Designing a minibinder against desiccation-related protein At2g46140

The starting design is a helical minibinder of 82 residues that lays its first helix across strands and helices of its target, the plant desiccation-related protein At2g46140. Every structure and outcome here is computed rather than measured.

Target sequence: MASADEKVVEEKASVISSLLDKAKGFFAEKLANIPTPEATVDDVDFKGVTRDGVDYHAKVSVKNPYSQSIPICQISYILKSATRTIASGTIPDPGSLVGSGTTVLDVPVKVAYSIAVSLMKDMCTDWDIDYQLDIGLTFDIPVVGDITIPVSTQGEIKLPSLRDFF

Starting design: GKLSKKARRALIIAGFLLAAVIEAMGVDDFEKYEADESLSAQEKMERFLEDAIRKLKRKGKEGPILRAAEYAYRLLKFARNQ

Binder helix 1 meets a largely hydrophobic surface that includes target F46, Y56, Y113 and M120, while binder R8 pairs with target D43 and D45. Helix 2 brings D28 and E31 to target R51, helix 3 touches target F46, and helix 4 reaches the target's C-terminal stretch. All mutations are in the binder, and each mutant is made from and compared with the baseline, the best design so far.

1. Binder F16, in helix 1, rests against target Y56, A116 and L119. How would you characterise the effect of F16Y on binding?

Prediction: Unfavourable; binding suffers, and the starting design stays. No reliable pose emerges, but the added hydroxyl may be costly to bury among mostly nonpolar neighbours.

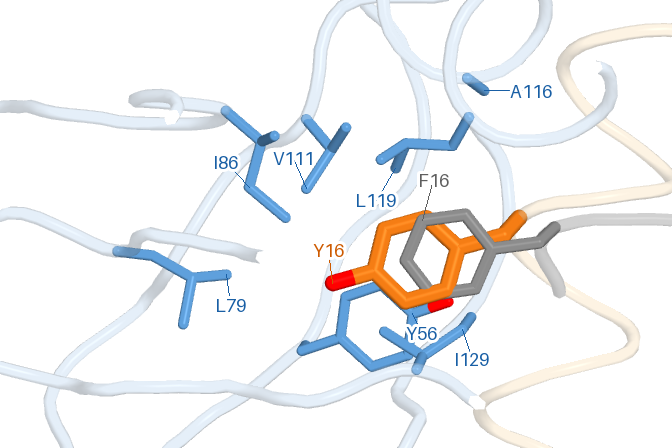
F16Y near target Y56, A116 and L119, with the old side chain gray, the new one orange and target residues blue. These views use one predicted model apiece and draw its polar contacts as dashes; the discussion ignores those that don't recur across predictions.

2. R8L+F16W replaces the arginine paired with target D43 and D45 and enlarges the ring beside target Y56. True or false: this mutant binds less tightly than the baseline.

Prediction: True, it binds less tightly. Its placement is uncertain. Leucine cannot form salt bridges and tryptophan may be too bulky, so either could be responsible.

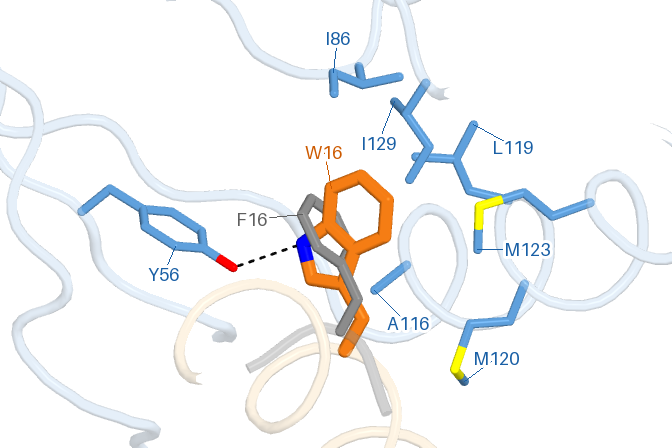
F16W among target Y56, A116, L119 and M120.

3. F16H puts an imidazole in place of the ring touching target Y56, A116 and L119. Is this favourable or unfavourable for binding?

Prediction: Strongly unfavourable. There is no dependable pose to inspect, but histidine, like tyrosine, probably brings unwelcome polarity to this hydrophobic site.

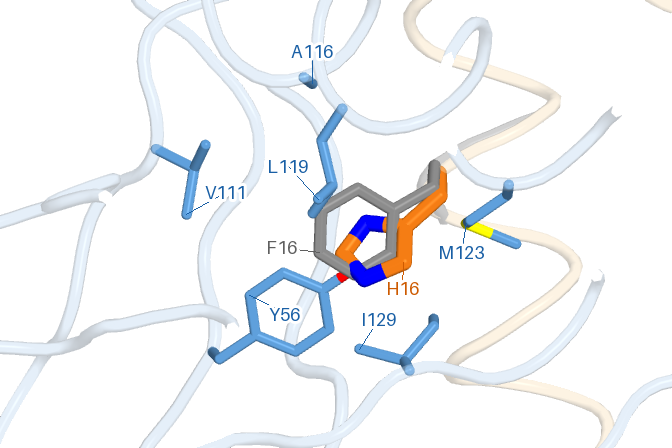
F16H laid onto the baseline pose, near target Y56, A116 and L119.

4. In helix 1, I12 contacts target Y56 and I157, with a backbone hydrogen bond to the former, while G15 only grazes target F46, V54 and Y56. What is the binding outcome of I12V+G15T?

Prediction: A large improvement, and both mutations enter the baseline. V12 lies against target D45 and Y56, while T15 meets target F46 and hydrogen-bonds to target Y56. Other contacts adjust: binder F16 gains target V111, for example, and binder L18 loses target V49. Threonine plausibly fills space that glycine leaves empty, although neither mutation is tested alone.

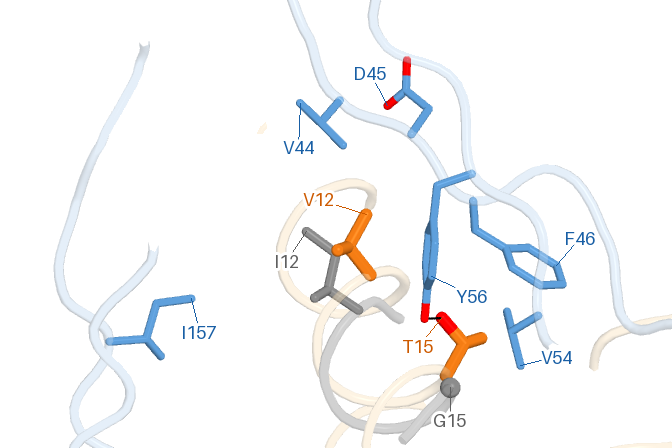
I12V+G15T beside target D45, F46 and Y56.

5. Binder E23 lies against target Y113, S114 and V117, and binder D28 forms a salt bridge with target R51. What does E23W+D28A do to the interaction?

Prediction: It loosens the interaction greatly. The mutant cannot be placed reliably. Losing the charge pair and adding a bulky indole are both possible causes.

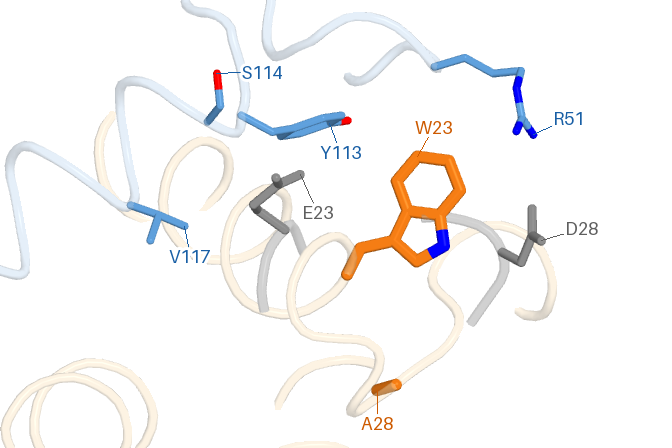
E23W+D28A laid onto the baseline pose, with target R51, Y113, S114 and V117.

6. D28E+L75V lengthens the helix 2 acid paired with target R51 and shortens a helix 4 residue touching target F165. How would you characterise its effect on binding?

Prediction: Very unfavourable; binding suffers badly, and no clear pose results. The charge is preserved, so the cause may be the acid's altered reach, or valine's shorter length and poorer fit to a helix.

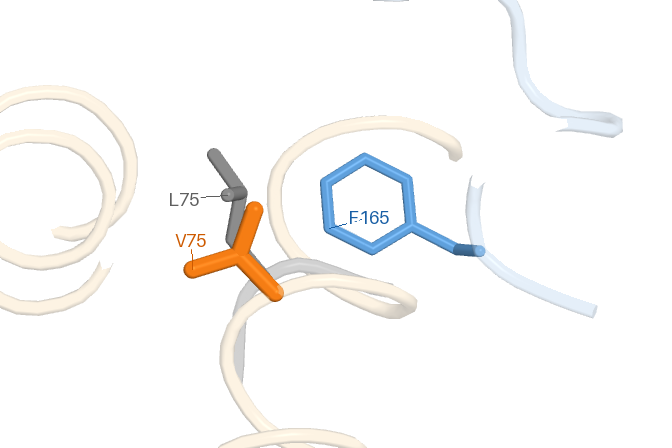
L75V laid onto the baseline pose, beside target F165.

7. E23D+L75S shortens the acid next to target Y113, S114 and V117 and replaces the leucine on target F165. True or false: this mutant binds less tightly than the baseline.

Prediction: True, and by a wide margin. Its contacts are uncertain. Serine gives up hydrophobic surface, and both new residues favour helices less than the old ones, which may contribute.

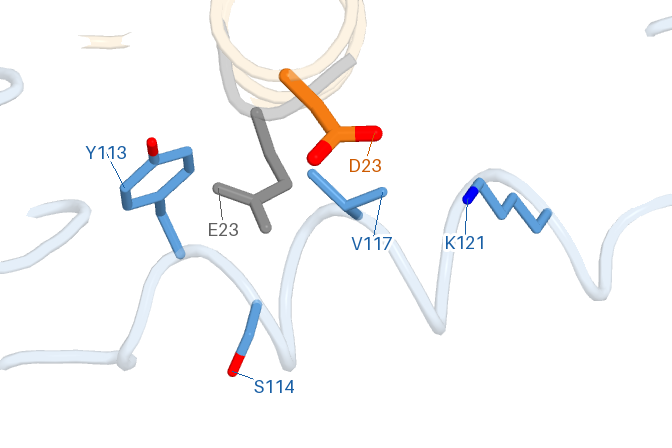
E23D near target Y113, S114, V117 and K121.

8. Binder A68, in helix 4, sits against target M120. Is A68G favourable or unfavourable for binding?

Prediction: Unfavourable. G68 hardly reaches target M120. The alanine methyl probably provides useful packing, and glycine may also make the helix less stable.

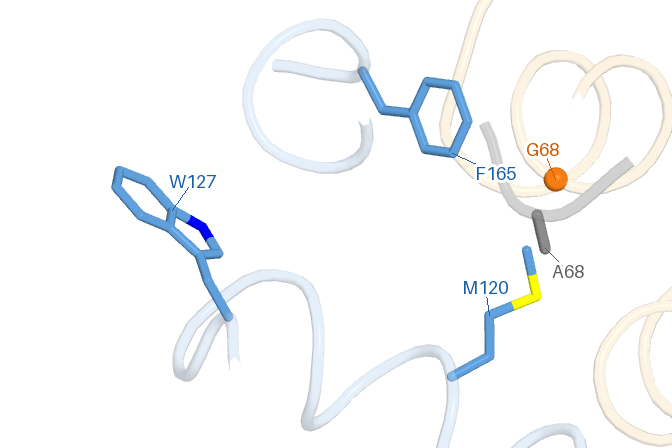
A68G with target M120, W127 and F165.

9. Binder L11 touches target F46, and binder L75 touches target F165. What is the binding outcome of L11R+L75K?

Prediction: A large reduction. R11 forms a salt bridge with target D45, but K75 finds no lasting partner. The pose shifts, and binder F16 loses its backbone hydrogen bond to target Y56 while trading target V111 for M120 and I129. The new charge pair apparently cannot make up for the lost leucine packing on aromatic rings.

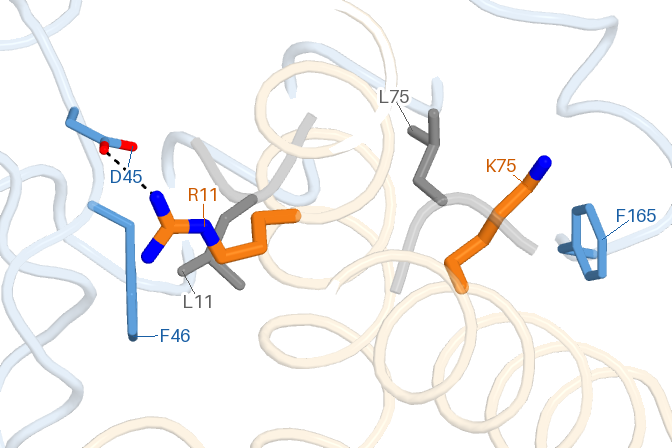
L11R+L75K with target D45, F46 and F165.

10. Binder I22, late in helix 1, leans on target Y113. What does I22A do to the interaction?

Prediction: It loosens the interaction sharply. No trustworthy pose remains, but this lone mutation suggests that the tyrosine ring needs more hydrophobic cover here than a methyl group supplies.

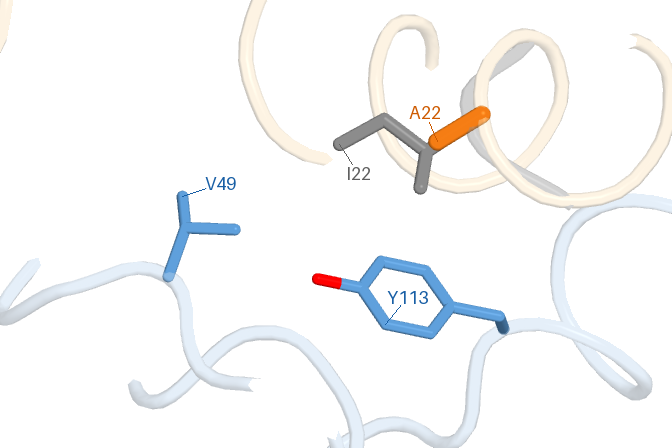
I22A near target V49 and Y113.

11. Binder M45, in helix 3, contacts target F46, while binder E70, in helix 4, has no consistent target contact. How would you characterise the effect of M45P+E70A on binding?

Prediction: Very unfavourable; binding suffers greatly, and the pose is unresolved. Proline is the likelier cause, since it removes the methionine side chain and can break a helix, but E70A cannot be excluded.

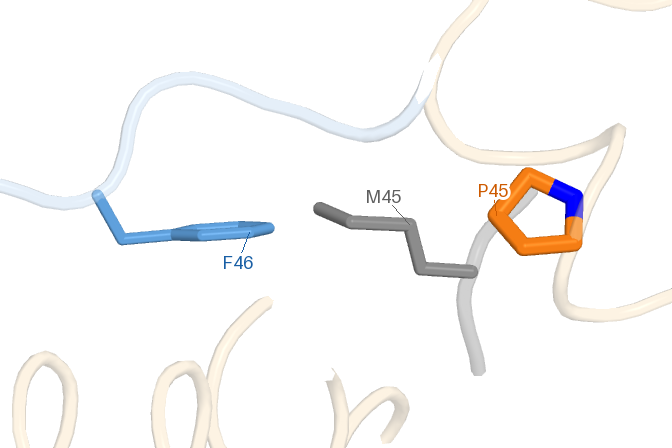
M45P beside target F46.

12. Binder I65, in helix 4, only brushes target M120. True or false: the I65Y mutant binds less tightly than the baseline.

Prediction: True, it binds far less tightly. It has no reliable pose, and so faint an original contact does not explain the drop. Tyrosine might crowd the interface or disturb the binder's own packing.

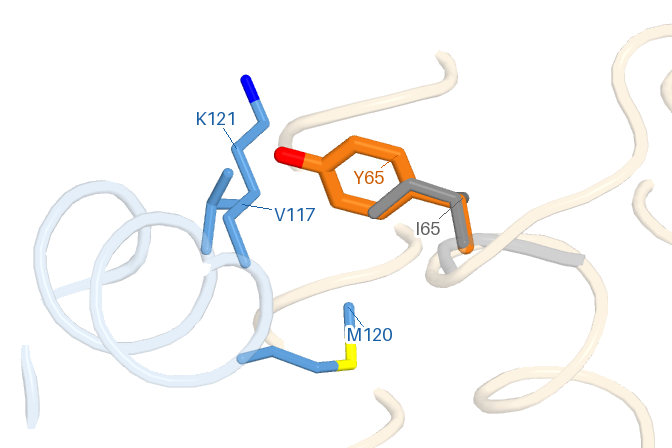
I65Y laid onto the baseline pose, near target V117, M120 and K121.

13. E23L+I65F removes the charge beside target Y113, S114 and V117 and puts a ring where isoleucine skims target M120. Is this favourable or unfavourable for binding?

Prediction: Strongly unfavourable, with no settled placement. Together with I65Y, this suggests that aromatic rings fit poorly at binder position 65, leaving the effect of E23L unclear.

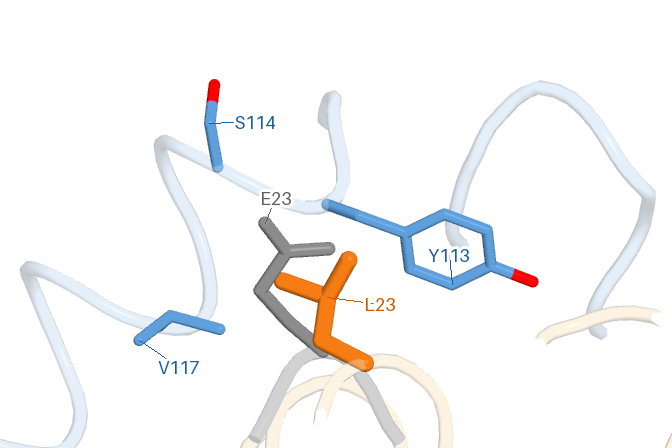
E23L beside target Y113, S114 and V117.

14. Binder F30, in helix 2, rests on target V49. What is the binding outcome of F30Y?

Prediction: An improvement, so F30Y joins I12V+G15T in the baseline. Y30 keeps the contact with target V49, and binder L17 now reaches target W127. The hydroxyl has no evident target partner, so the local contacts do not explain the gain; a subtle change in seating is possible.

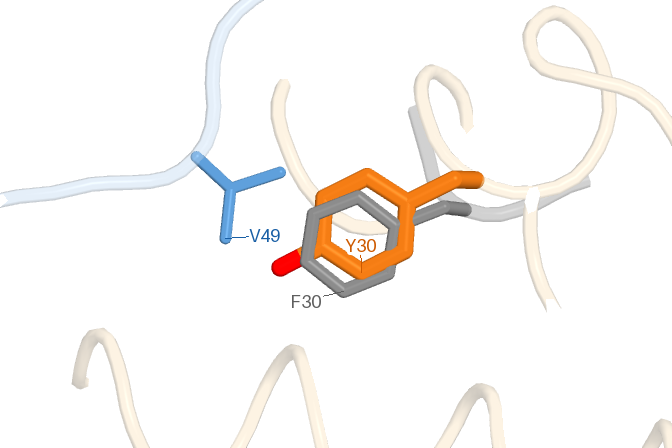
F30Y beside target V49.

15. Binder E23 still meets target Y113, S114 and V117, and binder F78, in helix 4, touches target F165. What does E23Y+F78R do to the interaction?

Prediction: It loosens the interaction greatly. Y23 keeps only target V117, and R78 makes no stable contact. Binder L17 loses target W127, while binder Y71 exchanges target L162 for P160 and F165. Poorer packing at either mutated site could account for the result.

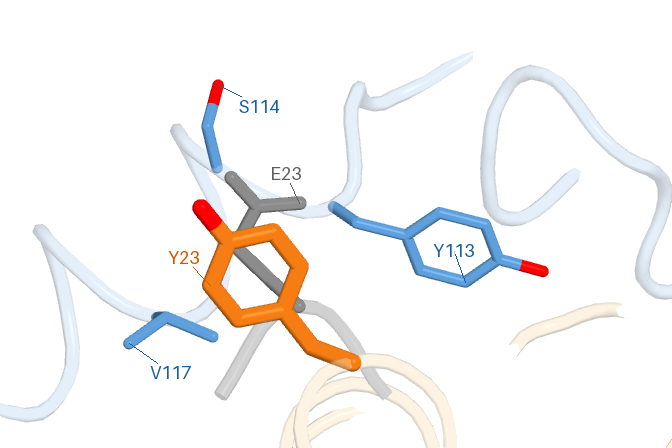
E23Y with target Y113, S114 and V117.

16. Binder F16 now contacts target V111, A116, L119 and M120, with a backbone hydrogen bond to target Y56, and binder E23 lies along target Y113, S114 and V117. How would you characterise the effect of F16L+E23A on binding?

Prediction: Favourable; binding improves, and both mutations are kept. L16 retains the hydrogen bond and nestles against target Y56 and I86, while A23 touches only target Y113. Binder R9, L11 and V12 gain contacts with target G155, F46 and V44 respectively, though binder L17 loses target W127 and binder A20 loses target V117. Smaller nonpolar side chains may let helix 1 settle better, but the credit cannot be divided.

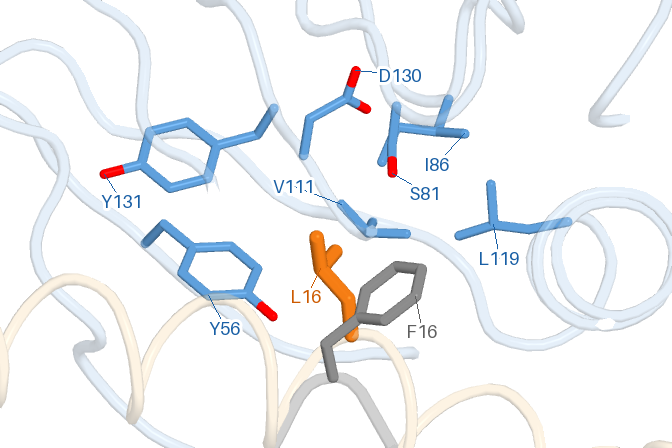
F16L among target Y56, I86, V111 and L119.

The best design overall carries I12V+G15T+F16L+E23A+F30Y. It is predicted to bind far better than the starting design, and its interface is modelled with confidence.

Final design: GKLSKKARRALVIATLLLAAVIAAMGVDDYEKYEADESLSAQEKMERFLEDAIRKLKRKGKEGPILRAAEYAYRLLKFARNQ

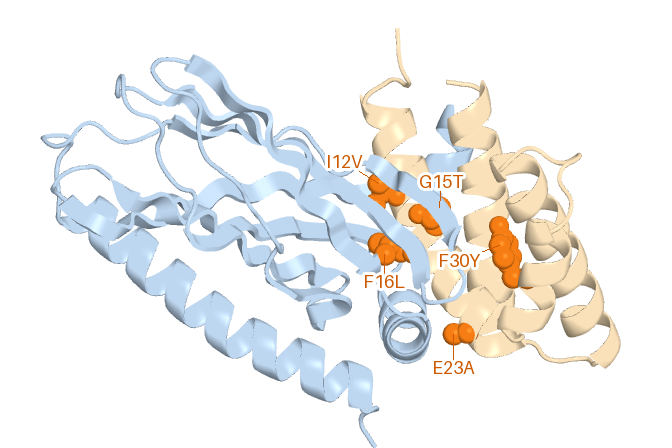
The final complex, with the target pale blue, the binder pale orange and side chains that differ from the start as orange spheres.

The predictions favour a binder whose first helix carries the interface with small to medium, mostly nonpolar side chains. Binder V12, T15 and L16 gather around target Y56, with threonine adding a hydrogen bond, while binder L11 covers target F46. Target Y113 is met by binder A19, I22 and A23, and position 22 appears to need its hydrophobic bulk.

Around this core, the favoured design places Y30 on target V49, M45 on target F46 and V49, and I65 and A68 on target M120. It also keeps complementary charges: binder R8 and R9 face target D42, D43 and D45, and binder D28 and E31 face target R51.

The predictions disfavour polar rings at binder position 16, an aromatic ring at 65, and trimming I22 or A68. Less certainly, because these mutations come in pairs, they argue against proline in helix 3, removing the charges of binder R8 or D28, and replacing binder L11, L75 or F78 with charged or polar residues.